Designing a minibinder against a bacterial phycobilisome protein

A surface that mixes glutamates and lysines with exposed methionine and isoleucine side chains poses an awkward chemical problem, because covering its nonpolar parts also draws water away from the neighbouring charges. This run addressed such a site, a largely helical face of a bacterial phycobilisome protein, with a 78-residue minibinder. Every structure and binding outcome described here came from computational prediction, not measurement.

Target sequence: MTQQKLNIHSLKQYLKNRSPIELIEDITELFSKIQPVKDYYQIKVYPENEKELIAKCKKSIEHEFFPSRGLGKIRLAAAKKAIAEYKKLCKADSNLIDAMLFYVEQGVKFTDAYGEINESFYMSMEGMYEKAVIIIIKAGLEDEFRERCRKIMLDTSDMGCGFHDTLCEIYEENF

Starting binder sequence: EVEDILEELEEILNDDDDDLLDDDDREEIREFLERYLRPLAENYRATGSEEAYREFREMAYEFRRFVREIRRARLLAQ

Co-folded model of the target and the binder:
């Protein structure tokens, strides 16, 4: 005996037959039990909270590069995960771009303060810079971010291992 | 060192969020990694020489440039 699988069409038919009160009860139950549903409605009801979410994301990124307790092992994966978690919730491309460029800015700032770490560190920053630029182009936000991307590129002018050259290529090809 | 670089390059190949690269692109990128990068990494593992390491690093740079060129082409096609 095979379990019947619910699809979007069948779900819509079921929901159309429910009263507004019943729908509120359904959604309220999901909200109480499922964290992604809580997060979804938090932003939908209080859209100003996206501002606080991006600020929290950027704080997590900064902490991974500059922890309060000296120079520990830099956890680039944790910083990248913070961006990925924010991406799931964000509605504004500009905020996602801001977080991604902030990651690169923190990496450049760290390199300026403490010197070259290794090539994989630069590779991570290159990748994030490229991903941010791709989103900028797709969203048509070049005018908003052109100067910031240019400043990041120029701030790497004394950094080697192909890092500066790569950022120049990305910037000049897209702006 | 070599292993960390290879791991980062393989993440490029396995990035599910990268919707610019299709299956054919990913296969072409995998072939570059297997044909050019992996032998250089093995040579460095066998010899430990600074020249072998530099050759690997230069090829890793070319690999990243190759992937970026593919992504750019796909972006412009949209």
């Amino acid at each position: 005996m095979t379990q019947q699988k619910l699809n979007i069409h069948s779900l819509k038919q079921y929901l159309k037959n429910r009263s507004p009160i019943e729908l509120i009860e359904d959604i309220t139950e999901l909200f109480s039990k499922i964290q992604p549903v809580k997060d979804y409605y938090q932003i939908k009801v209080y859209p100003e909270n996206e501002k606080e979410l991006i600020a929290k994301c950027k704080k997590s990124i900064e902490h991974e590069f500059f922890p309060s307790r000296g120079l520990g092992k830099i956890r680039l994966a944790a910083a990248k995960k913070a961006i990925a978690e924010y991406k799931k919730l964000c509605k504004a491309d500009s905020n996602l771009i801001d977080a991604m460029l902030f990651y690169v800015e923190q990496g450049v700032k760290f390199t300026d303060a403490y010197g070259e770490i290794n090539e994989s560190f630069y590779m991570s920053m290159e990748g994030m810079y490229e991903k941010a630029v791709i989103i900028i182009i797709k969203a048509g936000l070049e005018d908003e971010f052109r100067e910031r991307c240019r400043k990041i590129m120029l701030d790497t002018s004394d950094m080697g291992c192909g890092f500066h050259d790569t950022l120049c290529e990305i910037y000049e090809e897209n702006f | 060192e070599v292993e960390d670089i290879l791991e980062e390059l393989e993440e490029i190949l396995n990035d599910d969020d990268d919707d610019l690269l299709d299956d054919d692109d990913r296969e072409e990128i995998r072939e570059f990694l297997e044909r050019y990068l992996r032998p250089l990494a093995e040579n460095y593992r066998a010899t430990g020489s600074e020249e072998a390491y530099r050759e690997f690093r230069e090829m890793a740079y070319e690999f990243r440039r190759f992937v970026r060129e593919i992504r750019r082409a796909r972006l412009l096609a949209q």

A script chose the mutations, applying each set to the parent sequence, meaning the best design up to that point. All mutations were in the binder.

The first design had valine in place of Ile12, arginine in place of Tyr61 and leucine in place of Arg64, and it ranked higher than the start. In the binder's third helix, Tyr61 had only grazed the target, while Arg64 formed salt bridges with target Glu119 and Glu126. Arg61 took over both bridges, lay against target Met123 and Gly162, and hydrogen-bonded to the backbone of Cys161. Leu64 kept the contact with target Met123, and position 12 made no steady contact either way. Charge at 61 and hydrocarbon at 64 probably divided the work better. All three mutations were carried forward.

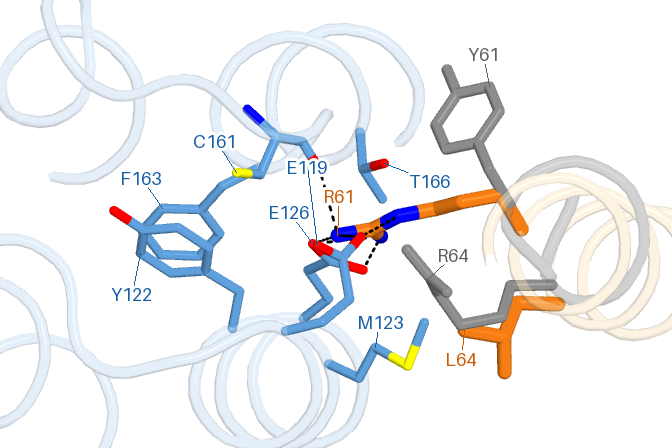
Arginine in place of Tyr61 and leucine in place of Arg64, with old side chains gray, new ones orange, and target residues including Glu119, Met123 and Glu126 blue. In every panel, a dashed line is a polar contact in that particular model; the text follows the consensus of the predictions, so the two can differ.

With tyrosine in place of Arg61 and arginine in place of Leu64, the next design scored far below the parent sequence. Tyr61 again made only glancing contact, and Arg64 bridged to target Glu126 but not Glu119. Because Val12 stayed, this reversal tied the earlier gain to the pair at 61 and 64, without separating the two.

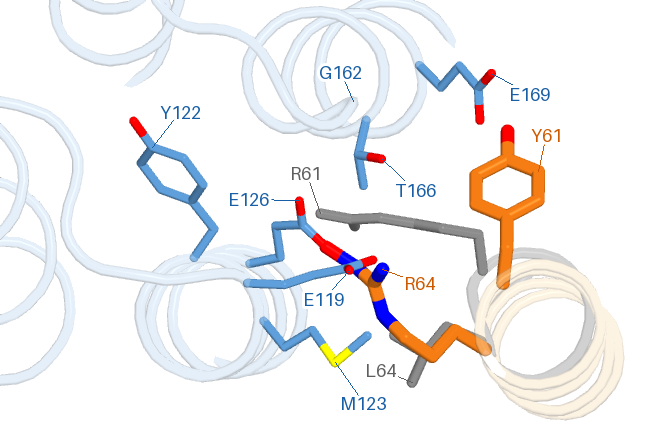
Tyrosine in place of Arg61 and arginine in place of Leu64, beside target Glu119, Met123 and Glu126.

Aspartate in place of Glu1, together with leucine in place of Ile29, was favored by the calculation. The binder's N-terminal glutamate had no steady partner, whereas the shorter aspartate rested against target Asn118 and hydrogen-bonded to Ser120. Position 29, in the second helix, stayed out of the interface. The new terminal contacts were the likelier cause, though an effect of Leu29 on the fold remained possible. Both mutations were kept.

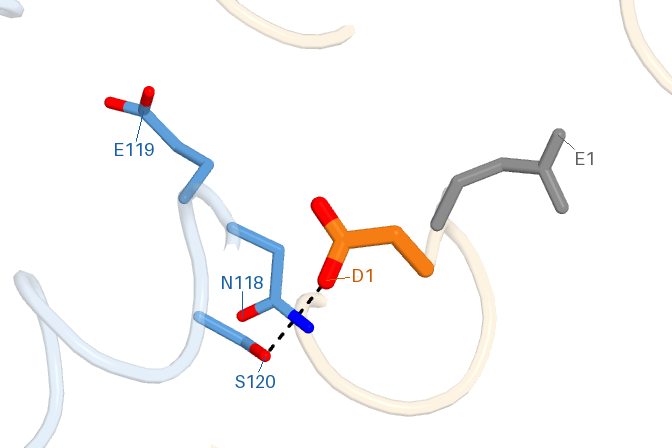
Aspartate in place of Glu1, with target Asn118, Glu119 and Ser120.

A design with arginine in place of Glu8, aspartate in place of Glu11 and isoleucine in place of Arg72 ranked far worse. Both glutamates, in the binder's first helix, had paired with target Lys80. Arg8 now put a positive charge beside that lysine, and Asp11, one methylene shorter, made no steady contact. Ile72 still touched target Glu173 but lost the hydrogen bonds to its backbone and to Asn174. Trading attraction for repulsion at Lys80 plausibly contributed, and the parent sequence stood.

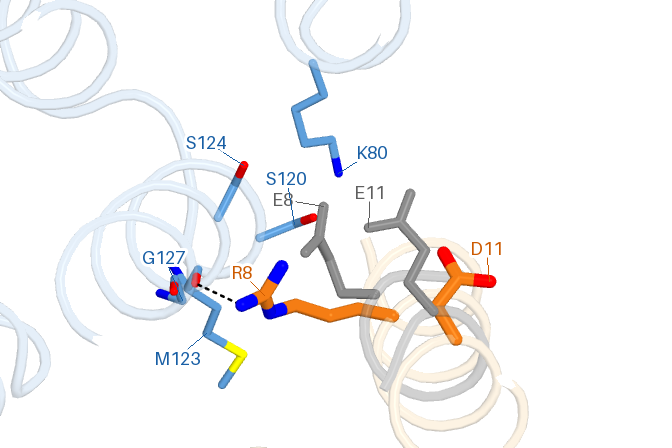
Arginine in place of Glu8 and aspartate in place of Glu11, near target Lys80, Met123 and Ser124.

Lysine in place of Glu8, phenylalanine in place of Leu64 and methionine in place of Leu75 were strongly disfavored as a set. Again a positive side chain faced target Lys80. Phe64 remained on target Met123, but Met75 touched only Ile134 of the target, where the branched leucine had also covered Ile137 and Lys138. Either the repulsion or the thinner packing could have been responsible.

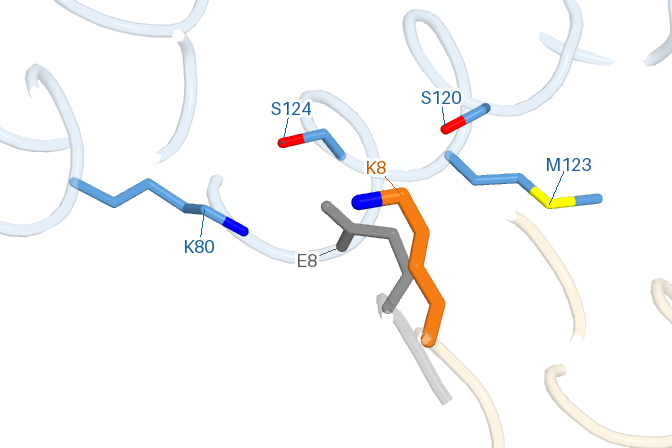
Lysine in place of Glu8, with target Lys80, Ser120 and Ser124.

Next came glycine in place of Asp4, valine in place of Ile5 and arginine in place of Glu51, and this design scored above the parent sequence. Val5 lay against target Glu119, Ser120 and Met123 just as isoleucine had, position 4 still only brushed Ser120, and position 51 had no steady partner. Elsewhere, binder Asp1 gained a hydrogen bond to the backbone of target Ser120, and binder Glu8 settled against that serine. The first helix may have seated better, but the mutated residues' own contacts did not explain the gain. This became the parent sequence.

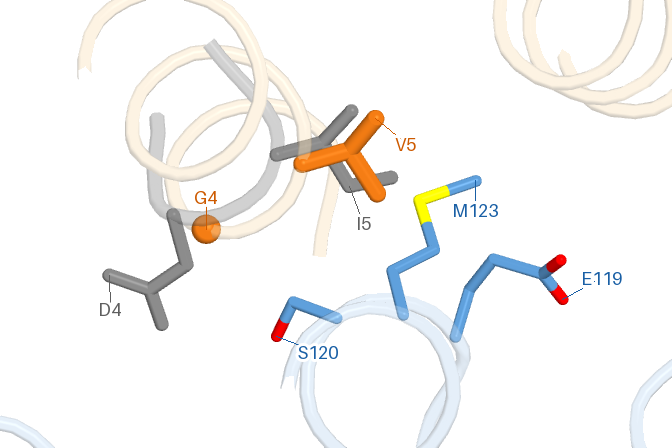
Valine in place of Ile5 and glycine in place of Asp4, beside target Glu119, Ser120 and Met123.

Glutamate in place of Asp16 and leucine in place of Arg26 left the ranking about level. Neither position, one in a loop and the other in the second helix, held a steady target contact before or after, which fitted the lack of change. The mutations were not kept.

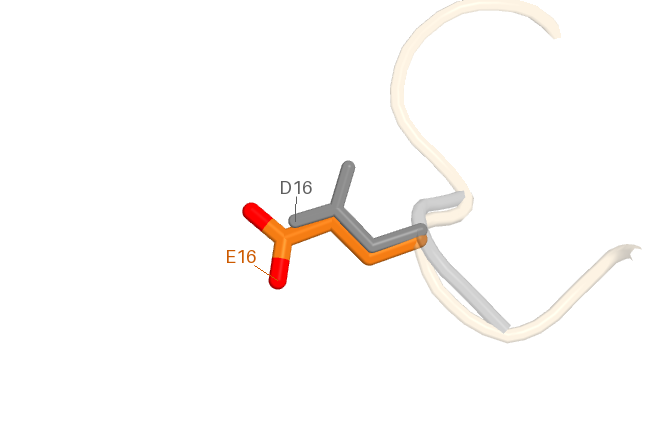
Glutamate in place of Asp16, with no target residue near enough to be drawn.

The design carrying histidine in place of Val5, tyrosine in place of Arg61 and asparagine in place of Arg71 ranked much lower. Tyr61 preserved the hydrogen bond to the backbone of target Cys161 but could not replace the salt bridges to Glu119 and Glu126. Asn71 reduced a salt bridge with target Glu130 to a neutral hydrogen bond, and His5 lost touch with target Ser120. Removing two positive charges from an acidic surface was probably costly.

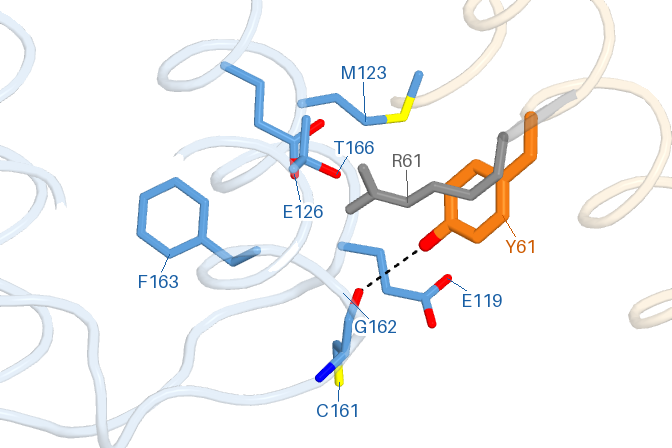
Tyrosine in place of Arg61, among target Glu119, Glu126 and Cys161.

Glutamate in place of Asp1, alanine in place of Gly4 and leucine in place of Arg61 together scored below the parent sequence. Glu1 kept the hydrogen bonds to the target backbone but lost the one to the Ser120 side chain, and Ala4 changed little. Leu61 scarcely reached target Glu119 and Met123. Binder Arg57 picked up a salt bridge to Glu119, which may have softened the loss of Arg61.

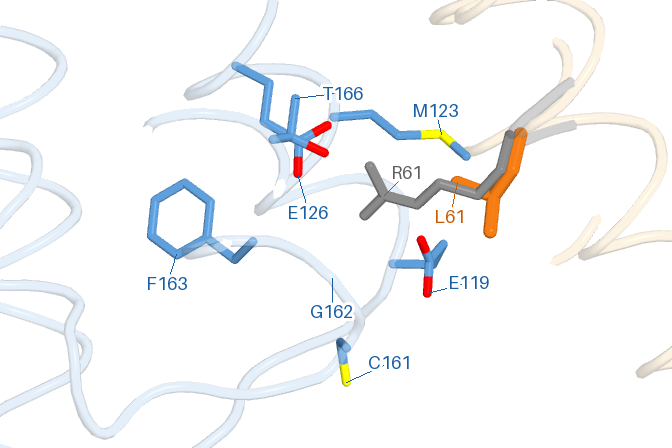
Leucine in place of Arg61, near target Glu119, Met123 and Glu126.

With leucine in place of Ala60, valine in place of Arg68 and asparagine in place of Arg71, the binder ranked far lower. It could not be placed reliably on the target, so its new contacts were unknown. In the parent sequence, Arg68 had bridged to target Glu169 and lain across Glu130 and Ile170, while Arg71 paired with target Glu130. Losing these anchors was a reasonable explanation, although added bulk at position 60 might also have mattered.

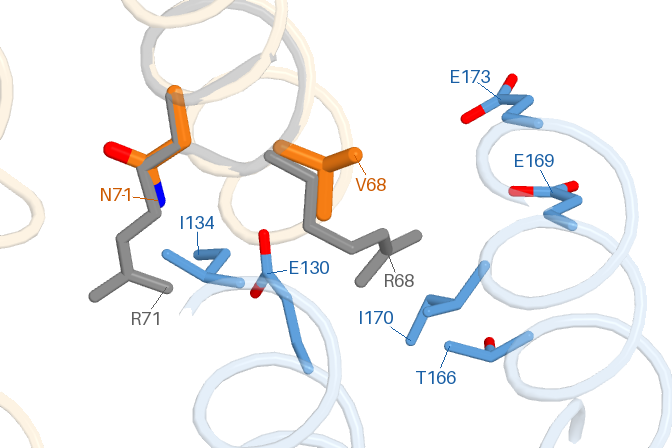
Valine in place of Arg68 and asparagine in place of Arg71, laid onto the parent sequence's pose beside target Glu130, Glu169 and Ile170.

Isoleucine in place of Leu20 and asparagine in place of Arg61 gave a design that the calculation strongly disfavored. In the binder's loop, Ile20 met target Ile134 as leucine had. Asn61, short and neutral, lost the arginine's salt bridges and hydrogen bonds and merely skimmed target Met123. With the other change so conservative, position 61 was the likelier cause.

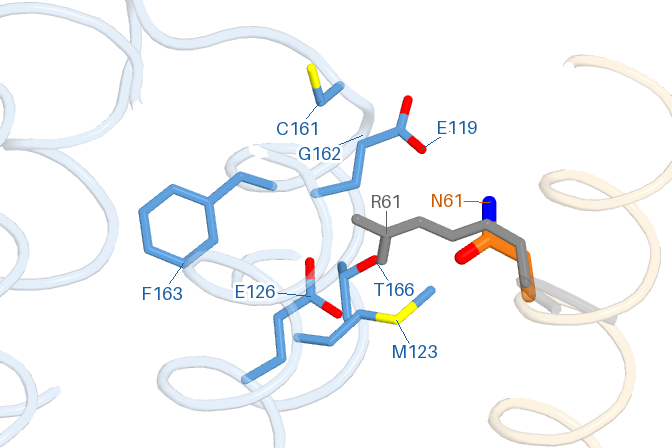
Asparagine in place of Arg61, with target Glu119, Met123 and Glu126.

Another design combined leucine in place of Asp19, isoleucine in place of Ala60 and leucine in place of Arg71, and scored far below the parent sequence. The salt bridges from Asp19 to target Lys138 and from Arg71 to target Glu130 disappeared. In a shifted pose, both new leucines gathered on target Ile134, binder Leu20 lost its place there, and Ile60 leaned on target Met123. The added nonpolar contact apparently did not repay the lost charge pairs.

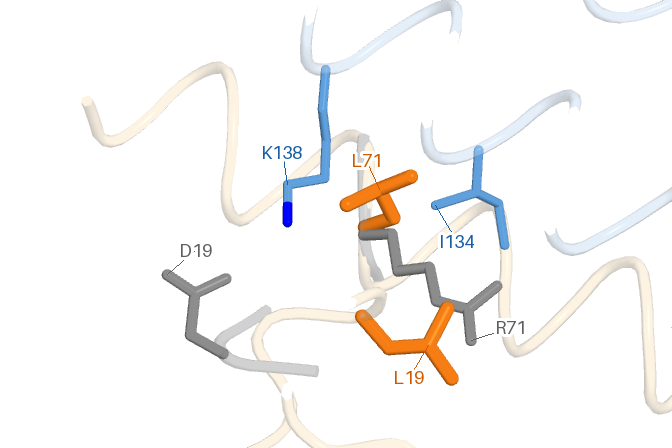
Leucine in place of both Arg71 and Asp19, near target Ile134 and Lys138, with the old binder laid onto the new pose.

Isoleucine in place of Glu8, asparagine in place of Arg61 and isoleucine in place of Leu64 ranked worse in combination. Ile8 lay against target Ser120, Met123 and Ser124 but gave up the bridge to Lys80. Asn61 hardly reached target Glu119, while Ile64 stayed on target Met123. Lost salt bridges again fitted the decline, though the contacts did not establish why it was milder than in the earlier Asn61 design.

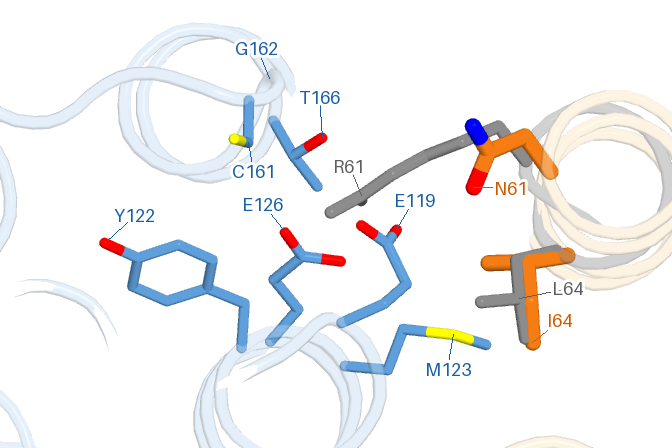
Asparagine in place of Arg61 and isoleucine in place of Leu64, beside target Glu119, Met123 and Glu126.

Glutamine in place of Leu64 with glutamate in place of Arg68 was heavily disfavored. Gln64 kept the contact with target Met123 and added a hydrogen bond to Glu126. Glu68, however, lost the arginine's packing and salt bridge and set a negative charge near target Glu130 and Glu169. That repulsion seemed the more probable cause.

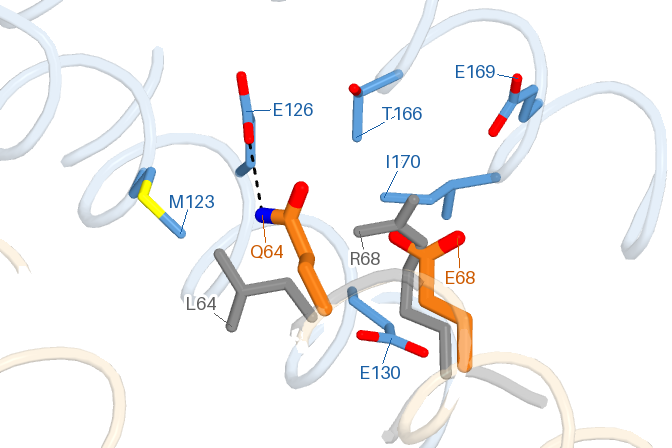
Glutamate in place of Arg68 and glutamine in place of Leu64, with target Met123, Glu126, Glu130 and Glu169.

A design with proline in place of Gly4, alanine in place of Asp15 and glycine in place of Arg61 ranked much worse. Gly61 made no steady contact, and Ala15 lost the salt bridge to target Lys131. Pro4 only brushed target Ser120, but binder Asp1 lost its contacts with target Asn118 and Ser120, perhaps because proline constrained the start of the helix. Any of these losses could have contributed.

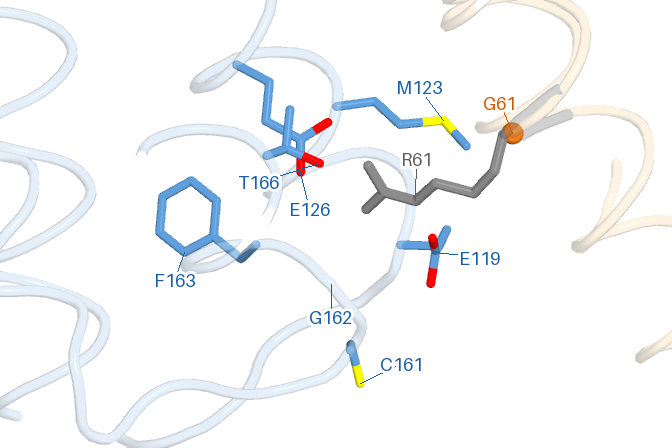
Glycine in place of Arg61, near target Glu119, Glu126 and Cys161.

The best design overall was the sixth, which ranked far higher than the start and had a confidently predicted interface. It carried the new residues Asp1, Gly4, Val5, Val12, Leu29, Arg51, Arg61 and Leu64.

Final binder sequence: DVEGVLEELEEVLNDDDDDLLDDDDREELREFLERYLRPLAENYRATGSERAYREFREMAREFLRFVREIRRARLLAQ

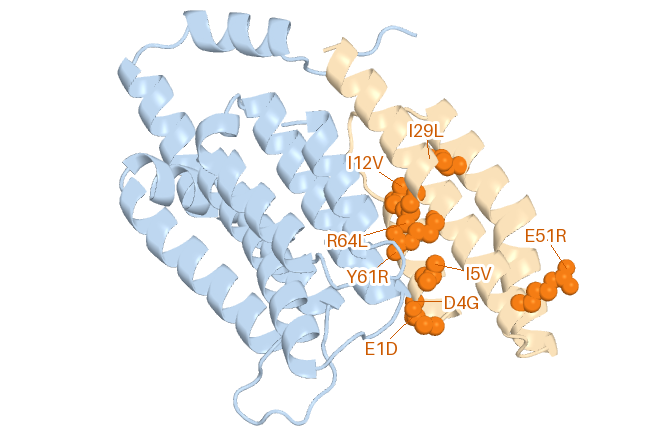
The whole final complex, with the target pale blue, the binder pale orange and side chains that differ from the start as orange spheres.

The predictions favored a binder that matched the target's charges region by region. Along the third helix, that meant arginine at 61 for target Glu119 and Glu126, and arginines at 68, 71 and 72 for target Glu169, Glu130 and Glu173, respectively. The first helix and following loop supplied the opposite charge, with glutamates at 8 and 11 for target Lys80, and aspartates at 15, 17 and 19 for target Lys131, Lys87 and Lys138. Aspartate at position 1 suited the target's Asn118 and Ser120. Modest aliphatic side chains covered the nonpolar patches, with Val5 and Leu64 on target Met123, and Leu20 and Leu75 around target Ile134.

The calculation disfavored designs with a positive charge at 8, a negative charge at 68, or hydrocarbon in place of established salt bridges, and it disfavored every design that replaced Arg61. Because mutations always came in groups, these preferences remain inferences about predicted binding, with arginine at 61 the most consistently supported.